Q: The target is the bacterial conjugal transfer protein TraN: MCHYVGTYCTEKWALIGCVQSKKVYCCFNSKLARIINEQGRNQLQSFQPDMWGVPENPVCRGFTPEEFQMLDFSKIDLTEFFNDIKSNLPLPADVKQGAEQKIYDYYQNVQ

The starting design is a 92-residue minibinder: GITKKDALRLLKAILLAIFEAQFNDDEDDEVLYRRIKRFFRRFRDDDDDDDDDDDDDDEAEVEARAELFLEELEDAAVDLFGGGNSAREVED

Here is the predicted structure of the unmutated complex.
Amino acid sequence: MCHYVGTYCTEKWALIGCVQSKKVYCCFNSKLARIINEQGRNQLQSFQPDMWGVPENPVCRGFTPEEFQMLDFSKIDLTEFFNDIKSNLPLPADVKQGAEQKIYDYYQNVQ
Amino acid sequence: GITKKDALRLLKAILLAIFEAQFNDDEDDEVLYRRIKRFFRRFRDDDDDDDDDDDDDDEAEVEARAELFLEELEDAAVDLFGGGNSAREVED
């Protein structure tokens, strides 16, 4: 899951102009993280004025704990993420039995 | 129950707690699992018409869903706090 930052020219010829370019992305392993970055960065002064930087020098970093705490999640549309969770969590009986064993093991390993 | 705004605040708090747990191996996972289960039960109630829903909980189902949800949240926390993010370039 990637956010498009921009395109920049890597080779120019006289009179022709740009003859080669690159598209630059910031890539995430988590859909939740992509959504929070795409909608959360504009709430934070530390990401202004160029939330994602420029393609020659993209800003793909994560949030500091202080930045994350300043985010207002009520202004972030997480519908896409919640719909995926509902769709991807059907549990057959065999999975339920396995989860019971993991819960039992968890309590014994913690205490 | 909790409101949608309270559920979102709980989600935010869970993500921060997961991040802190990644740097402190002795975090209390039982408390984290209980918070995730509470969040999941609230979120599920908005969408499920099942008559035997959640008041007398199928605990095994709730725990299985909470574990899968925890994996999703752990992946998100890694990206959110910078561990998994990468810049990618593609020739045009």

How does it sit on the target?

A: Three helices meet a largely hydrophobic surface. The first lies against target F68 and F73, the second reaches target F82 and L89, and the third touches target L32, I36, F81 and I85, among others. A final strand pairs with the target backbone from S21 to C27. All structures and binding effects here are computed, not measured.

Q: Is complex formation favoured or disfavoured by swapping D to Q at binder position 28?

A: Neither; predicted formation is about the same. This loop position has no steady target contact with either side chain, although the pose shifts. The starting design remains the baseline, meaning the best design so far.

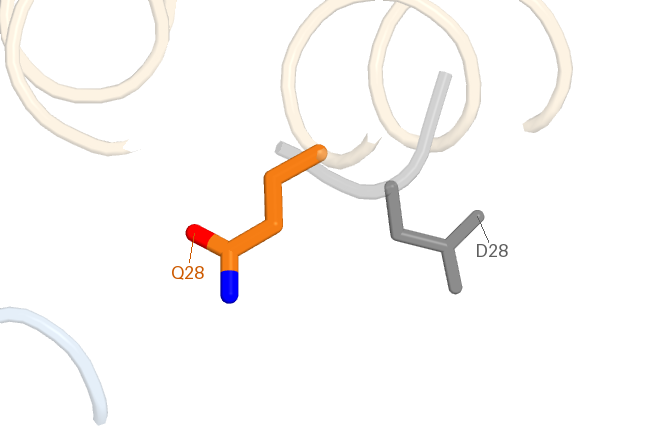
D to Q at position 28, old side chain gray and new orange, with the old binder laid onto the new pose and no target residue (otherwise blue) near enough to draw. Throughout, dashed lines are the polar contacts of just the one model drawn; only those that persist from model to model count as bonds in the text.

Q: Does combining F to L at 43, D to E at 58 and D to Q at 92 improve binding?

A: No, the prediction is roughly neutral, so the baseline stays. Binder L43 keeps target F82 and adds I85, while position 58 makes no lasting contact. Binder Q92 loses the salt bridge to target K23 but keeps the backbone hydrogen bond to S21, suggesting that this terminal charge is dispensable.

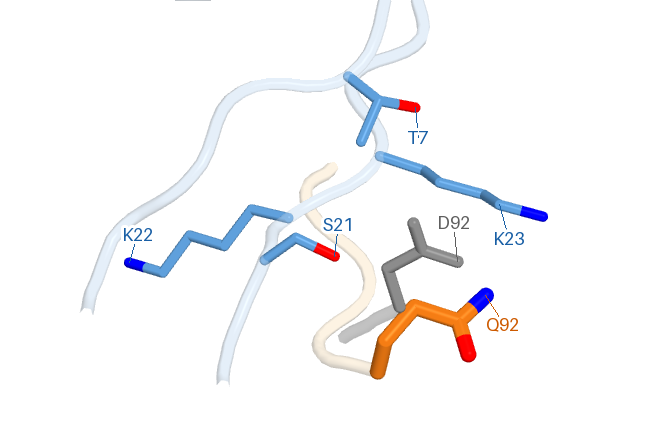
D to Q at position 92, with target S21, K22 and K23.

Q: If a variant with K to L at 12, D to Y at 47 and G to S at 84 were built, would it beat the baseline?

A: Probably not; it is predicted to fall short and is dropped. Binder K12 lies against target F68, Q69 and F73 and hydrogen-bonds to the backbone of Q69 and L71. Leucine retains only F73, and the pose shifts. Positions 47 and 84 hardly engage the target, so losing lysine's amine is the likeliest cause.

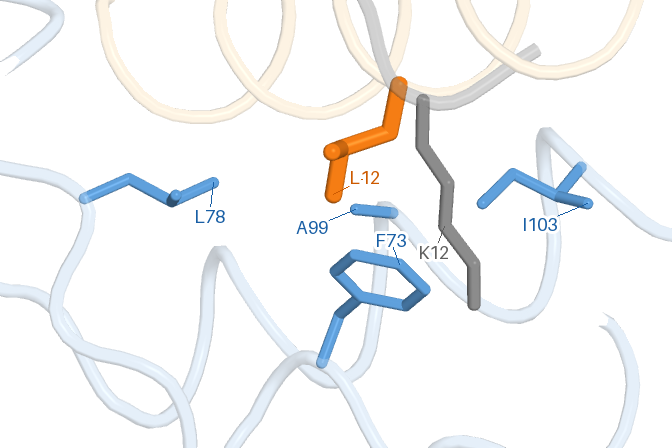
K to L at position 12, overlaid on the new pose, with target F73, L78, A99 and I103.

Q: Should I expect K to W at 12, A to Y at 60 and E to Q at 91 to leave binding intact, or change it?

A: Change it, for the worse in the model, so none is kept. Tryptophan covers target F68 and F73 but also lacks lysine's hydrogen bonds, and the pose moves again. Hydrophobic contact alone seems insufficient there, though binder Q91 also loses a hydrogen bond to target Q20. Binder Y60 finds no steady partner.

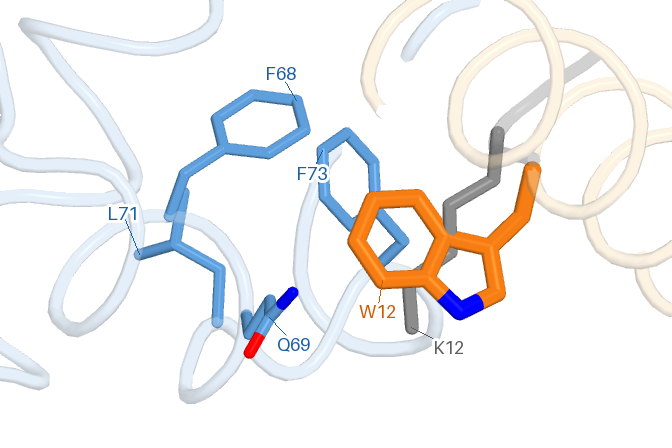
K to W at position 12, overlaid on the new pose, with target F68, Q69, L71 and F73.

Q: Should L to Q at 16 and L to I at 68 go into the affinity-maturation round?

A: They are optional; predicted binding seems unaffected, and the baseline stands. Binder Q16 keeps target F68 but loses Q69, while binder I68 picks up target L89. These changes may be minor, or may cancel.

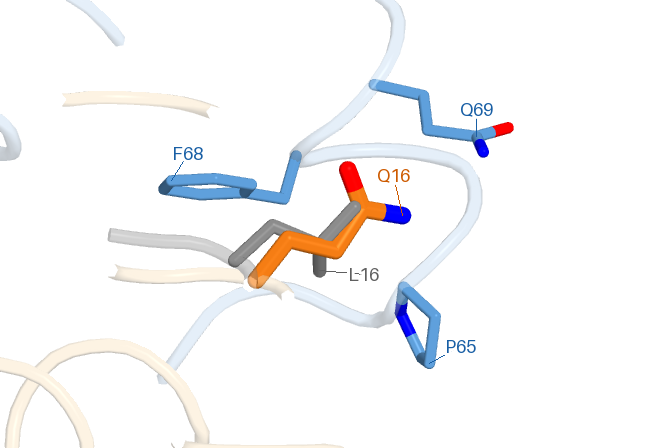
L to Q at position 16, with target P65, F68 and Q69.

Q: Is complex formation favoured or disfavoured by L to P at 8 with E to R at 59?

A: Neither, by prediction, so the baseline is unchanged. Binder P8 keeps target F73 and trades F82 for L78, and position 59 stays off the interface. Proline usually strains a helix, but may be tolerated this near its start.

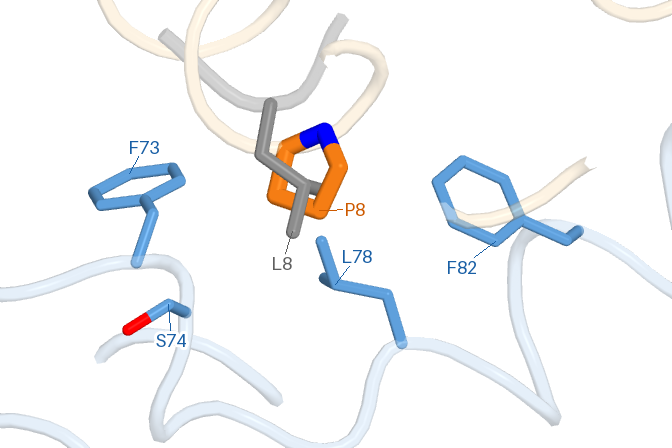
L to P at position 8, with target F73, S74, L78 and F82.

Q: Does L to A at 8 with E to K at 89 improve binding?

A: Yes, predicted binding improves, and this becomes the baseline. Binder A8 keeps target F73 and gives up F82. In a shifted pose, binder A7 takes over that contact and binder L11 reaches target L32 and F81. Position 89 loses its hydrogen bond to target Y8 and salt bridge to K22, but gains backbone pairing with K23. The small alanine may let the helix settle differently, though this step cannot separate the two swaps.

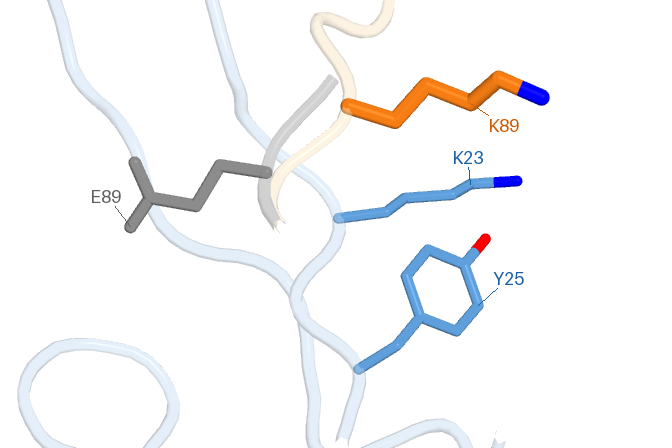
E to K at position 89, overlaid on the new pose, with target K23 and Y25.

Q: Assuming a variant with D to E at 79 were built, would it beat that baseline?

A: Most likely, yes; it is predicted to bind better and is carried forward. Both acids touch target F28 and N29 and hydrogen-bond to the backbone of N29 and S30, and glutamate loses contact with A33. Its extra length may ease the bonding geometry, but the contacts alone don't explain the gain.

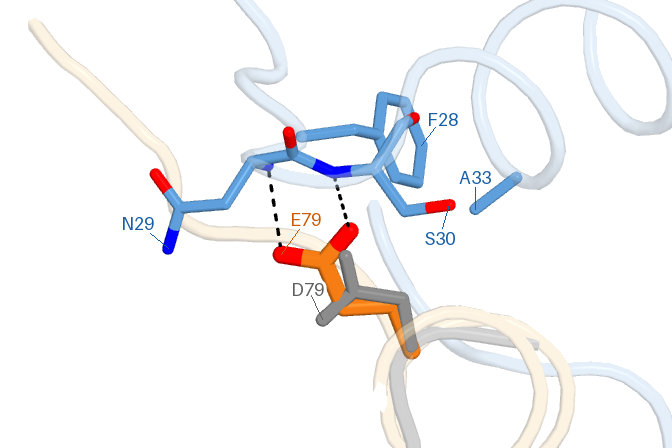
D to E at position 79, with target F28, N29, S30 and A33.

Q: Should I expect F to L at 40 to leave binding intact, or change it?

A: Expect a change for the worse, so F40 stays. Its ring rests on target I85, which leucine only grazes. Binder R44 also loses its hydrogen bonds to target N88 and the backbone of I85 and S87. The larger ring probably helps hold this stretch of target within the arginine's reach.

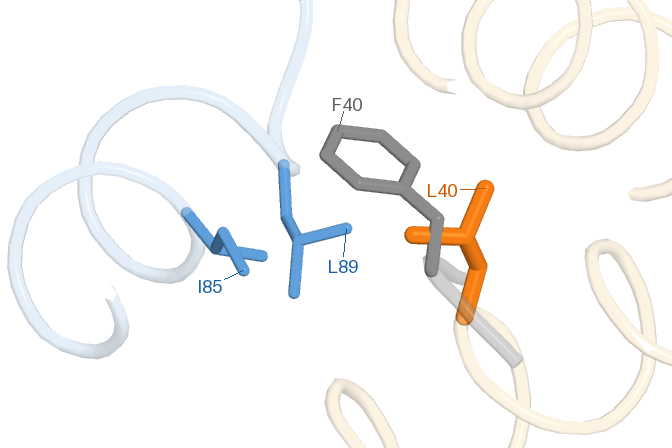
F to L at position 40, with target I85 and L89.

Q: Should F to L at 43, V to K at 78 and A to P at 87 go into affinity maturation?

A: They are optional; modelled binding is about level, and they are not adopted. Binder L43 keeps target F82 and I85 but loses K86, and position 78 has no steady contact. At 87, proline, which lacks an amide hydrogen, loses the backbone bond to target Y25. Its new packing against target F28, C60 and R61 may compensate.

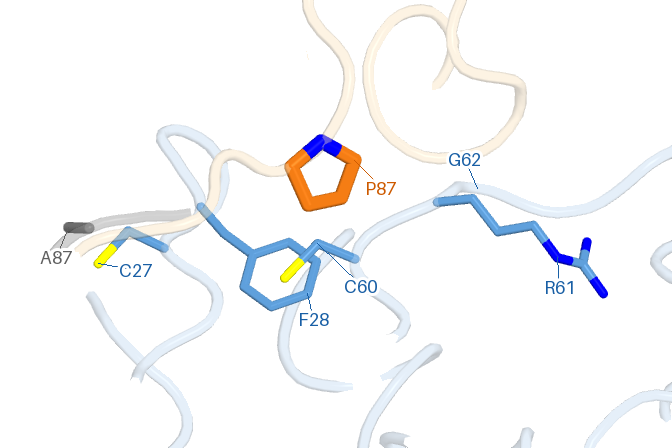
A to P at position 87, overlaid on the new pose, with target F28, C60 and R61.

Q: Is complex formation favoured or disfavoured by D to R at 29, G to E at 83 and V to A at 90?

A: Disfavoured in the prediction, so the baseline holds. Binder V90 sits against target Q20 and K22, whereas alanine meets Y25, and neither R29 nor E83 of the binder makes a steady contact. Losing a flexible glycine before the strand, or a strand-friendly valine within it, could each be responsible.

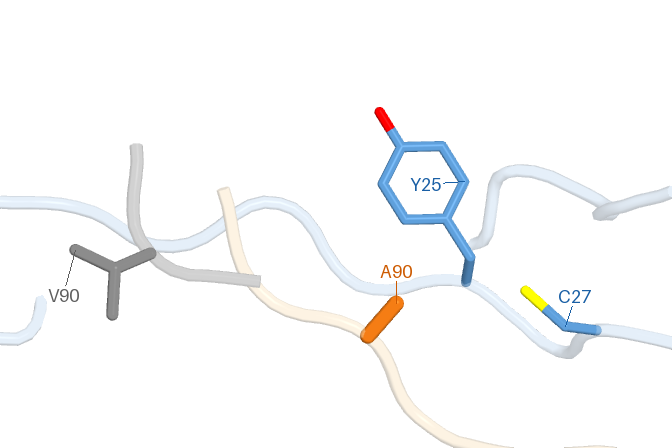
V to A at position 90, overlaid on the new pose, with target Y25 and C27.

Q: Does combining K to R at 4, F to L at 43 and D to N at 92 improve binding?

A: Yes, according to the model, and all three enter the baseline. Binder K4 only brushes target F82, whereas arginine forms a salt bridge with D77. Binder L43 keeps target F82 and I85 but loses K86, binder N92 just reaches target V19, and binder L11 gains target F73. Since the swap at 43 appears in two neutral steps, the salt bridge is a plausible explanation, though it is not isolated.

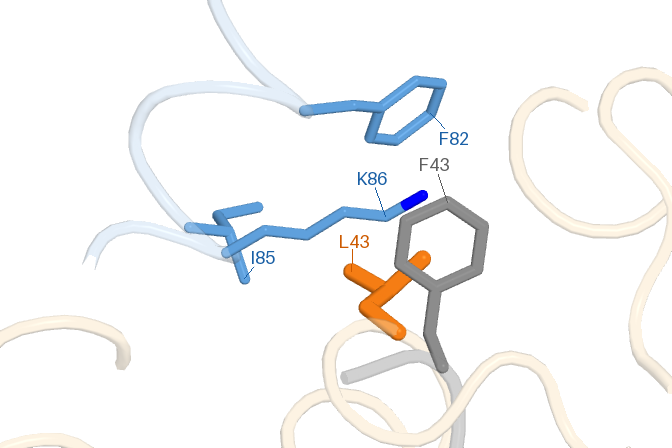
F to L at position 43, with target F82, I85 and K86.

Q: If a variant with R to F at 65 were built, would it beat the baseline?

A: Probably not; its computed binding is weaker, so R65 stays. Arginine lies along target N88 and L91 and hydrogen-bonds to the backbone of L89. Phenylalanine finds target I85 and L89 but cannot make that bond. This target loop seems to prefer a long side chain with a donor at its tip.

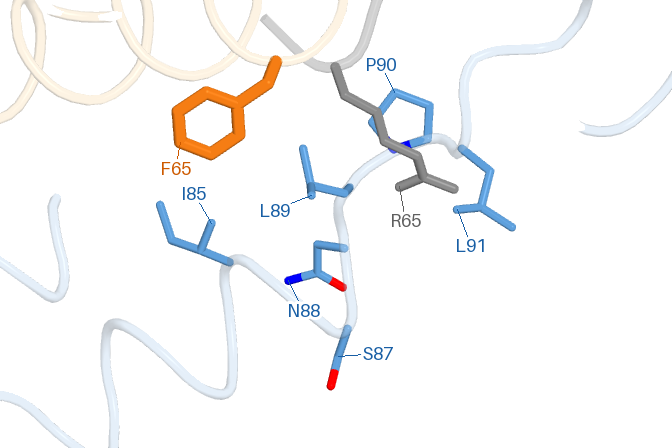
R to F at position 65, with target I85, N88, L89 and L91.

Q: Should I expect L to G at 15 to leave binding intact, or change it?

A: Change it, and greatly for the worse in the prediction, so L15 is retained. Leucine fits among target L32, F68 and F73, while glycine scarcely reaches F68. The swap probably leaves a hole in the hydrophobic centre of the interface, and glycine may also loosen the first helix.

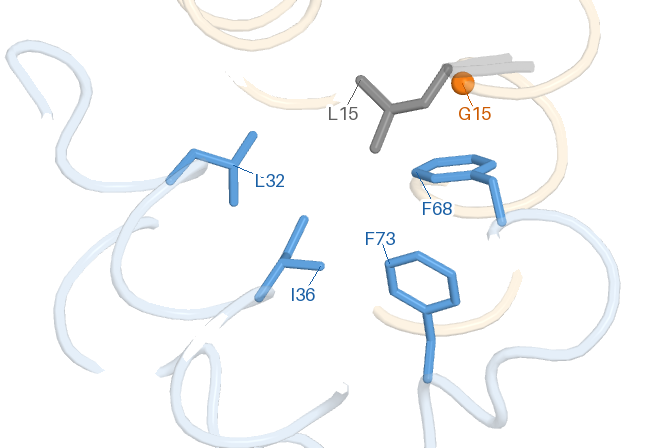
L to G at position 15, with target L32, I36, F68 and F73.

Q: Should L to I at 68, L to K at 80 and A to V at 87 go into affinity maturation?

A: No; they are predicted to undermine binding severely and are discarded. The variant cannot be placed reliably, so its contacts are unknown. In the baseline, binder L68 touches target V95, binder A87 pairs with target Y25, and binder L80 nestles among target A33, I36 and F63. Burying a charge at 80 is the main suspect, since earlier neutral steps include I68 and a different swap at 87.

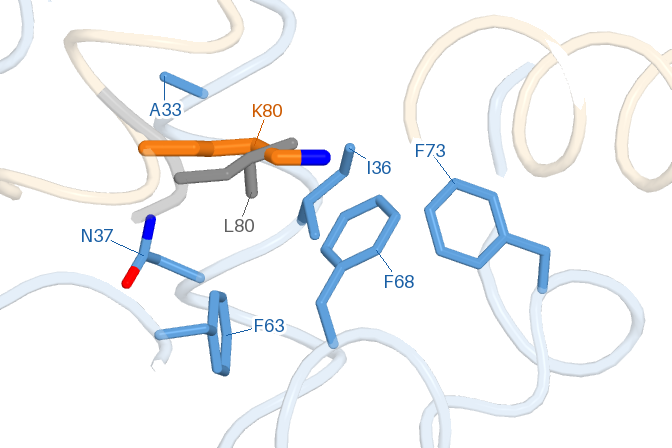
L to K at position 80, with target A33, I36, F63 and F68.

Q: Is complex formation favoured or disfavoured by L to V at 15, E to F at 63 and E to Y at 79?

A: Disfavoured, as modelled, and the baseline stays. Binder V15 keeps target F68 but loses L32 and F73. Binder F63 keeps target I103 but loses A99. Binder Y79 still touches target F28 and N29, without the hydrogen bonds to the backbone of N29 and S30. Any of these losses could matter, and the first echoes the glycine result.

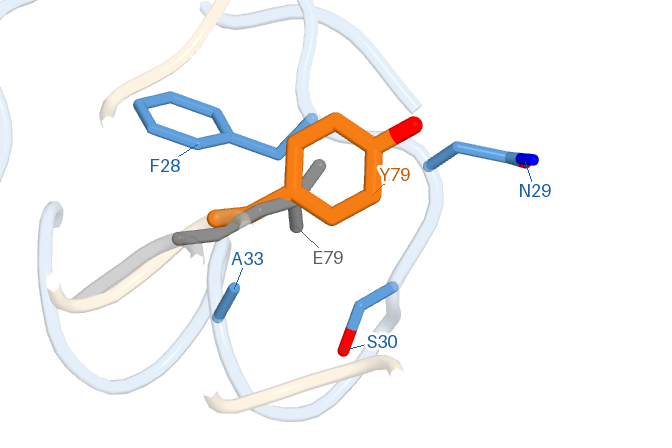
E to Y at position 79, with target F28, N29, S30 and A33.

Q: Does R to K at 88 improve binding?

A: No, it is predicted to be roughly neutral, so R88 remains. Both long, positive side chains lie against target K22 and V24. Lysine adds a hydrogen bond to target Y8, with no evident benefit.

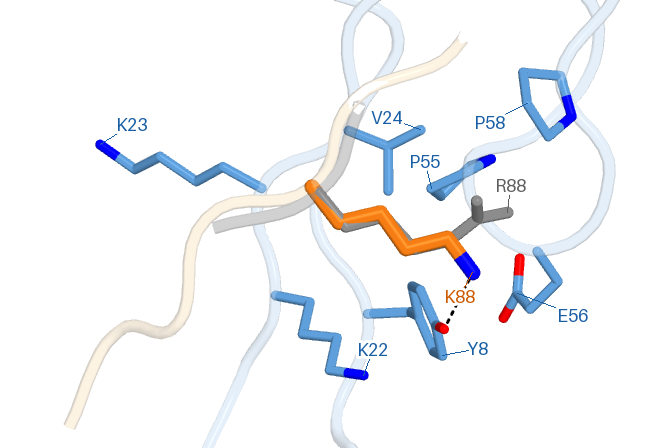
R to K at position 88, with target Y8, K22 and V24.

Q: Which design comes out best overall?

A: The one carrying K to R at 4, L to A at 8, F to L at 43, D to E at 79, E to K at 89 and D to N at 92. It is predicted to bind far better than the start, with a confidently modelled interface.

Its sequence is: GITRKDAARLLKAILLAIFEAQFNDDEDDEVLYRRIKRFFRRLRDDDDDDDDDDDDDDEAEVEARAELFLEELEDAAVELFGGGNSARKVEN

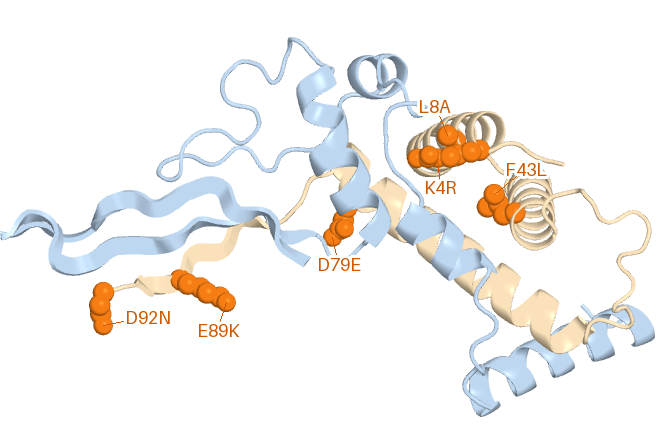
The final complex, target pale blue and binder pale orange, with side chains that differ from the start as orange spheres.

Q: What does this target want from a binder?

A: The predictions favour a hydrophobic centre, with leucine at binder position 15 against target L32, F68 and F73, phenylalanine at 40 against target I85, and probably leucine at 80 against target A33, I36 and F63.

Around it, they favour long polar side chains that hydrogen-bond to the target backbone: binder K12, R44, R65 and E79. A small residue at 8 and an arginine at 4 near target D77 may help, though both arrive with other swaps. The binder's final strand pairs with the target backbone and tolerates several side-chain changes.

They argue against shrinking binder positions 15 or 40 and replacing R65 with phenylalanine. Less certainly, because those swaps come in groups, they also argue against a charge at 80 and against hydrophobic or aromatic replacements at 12 and 79.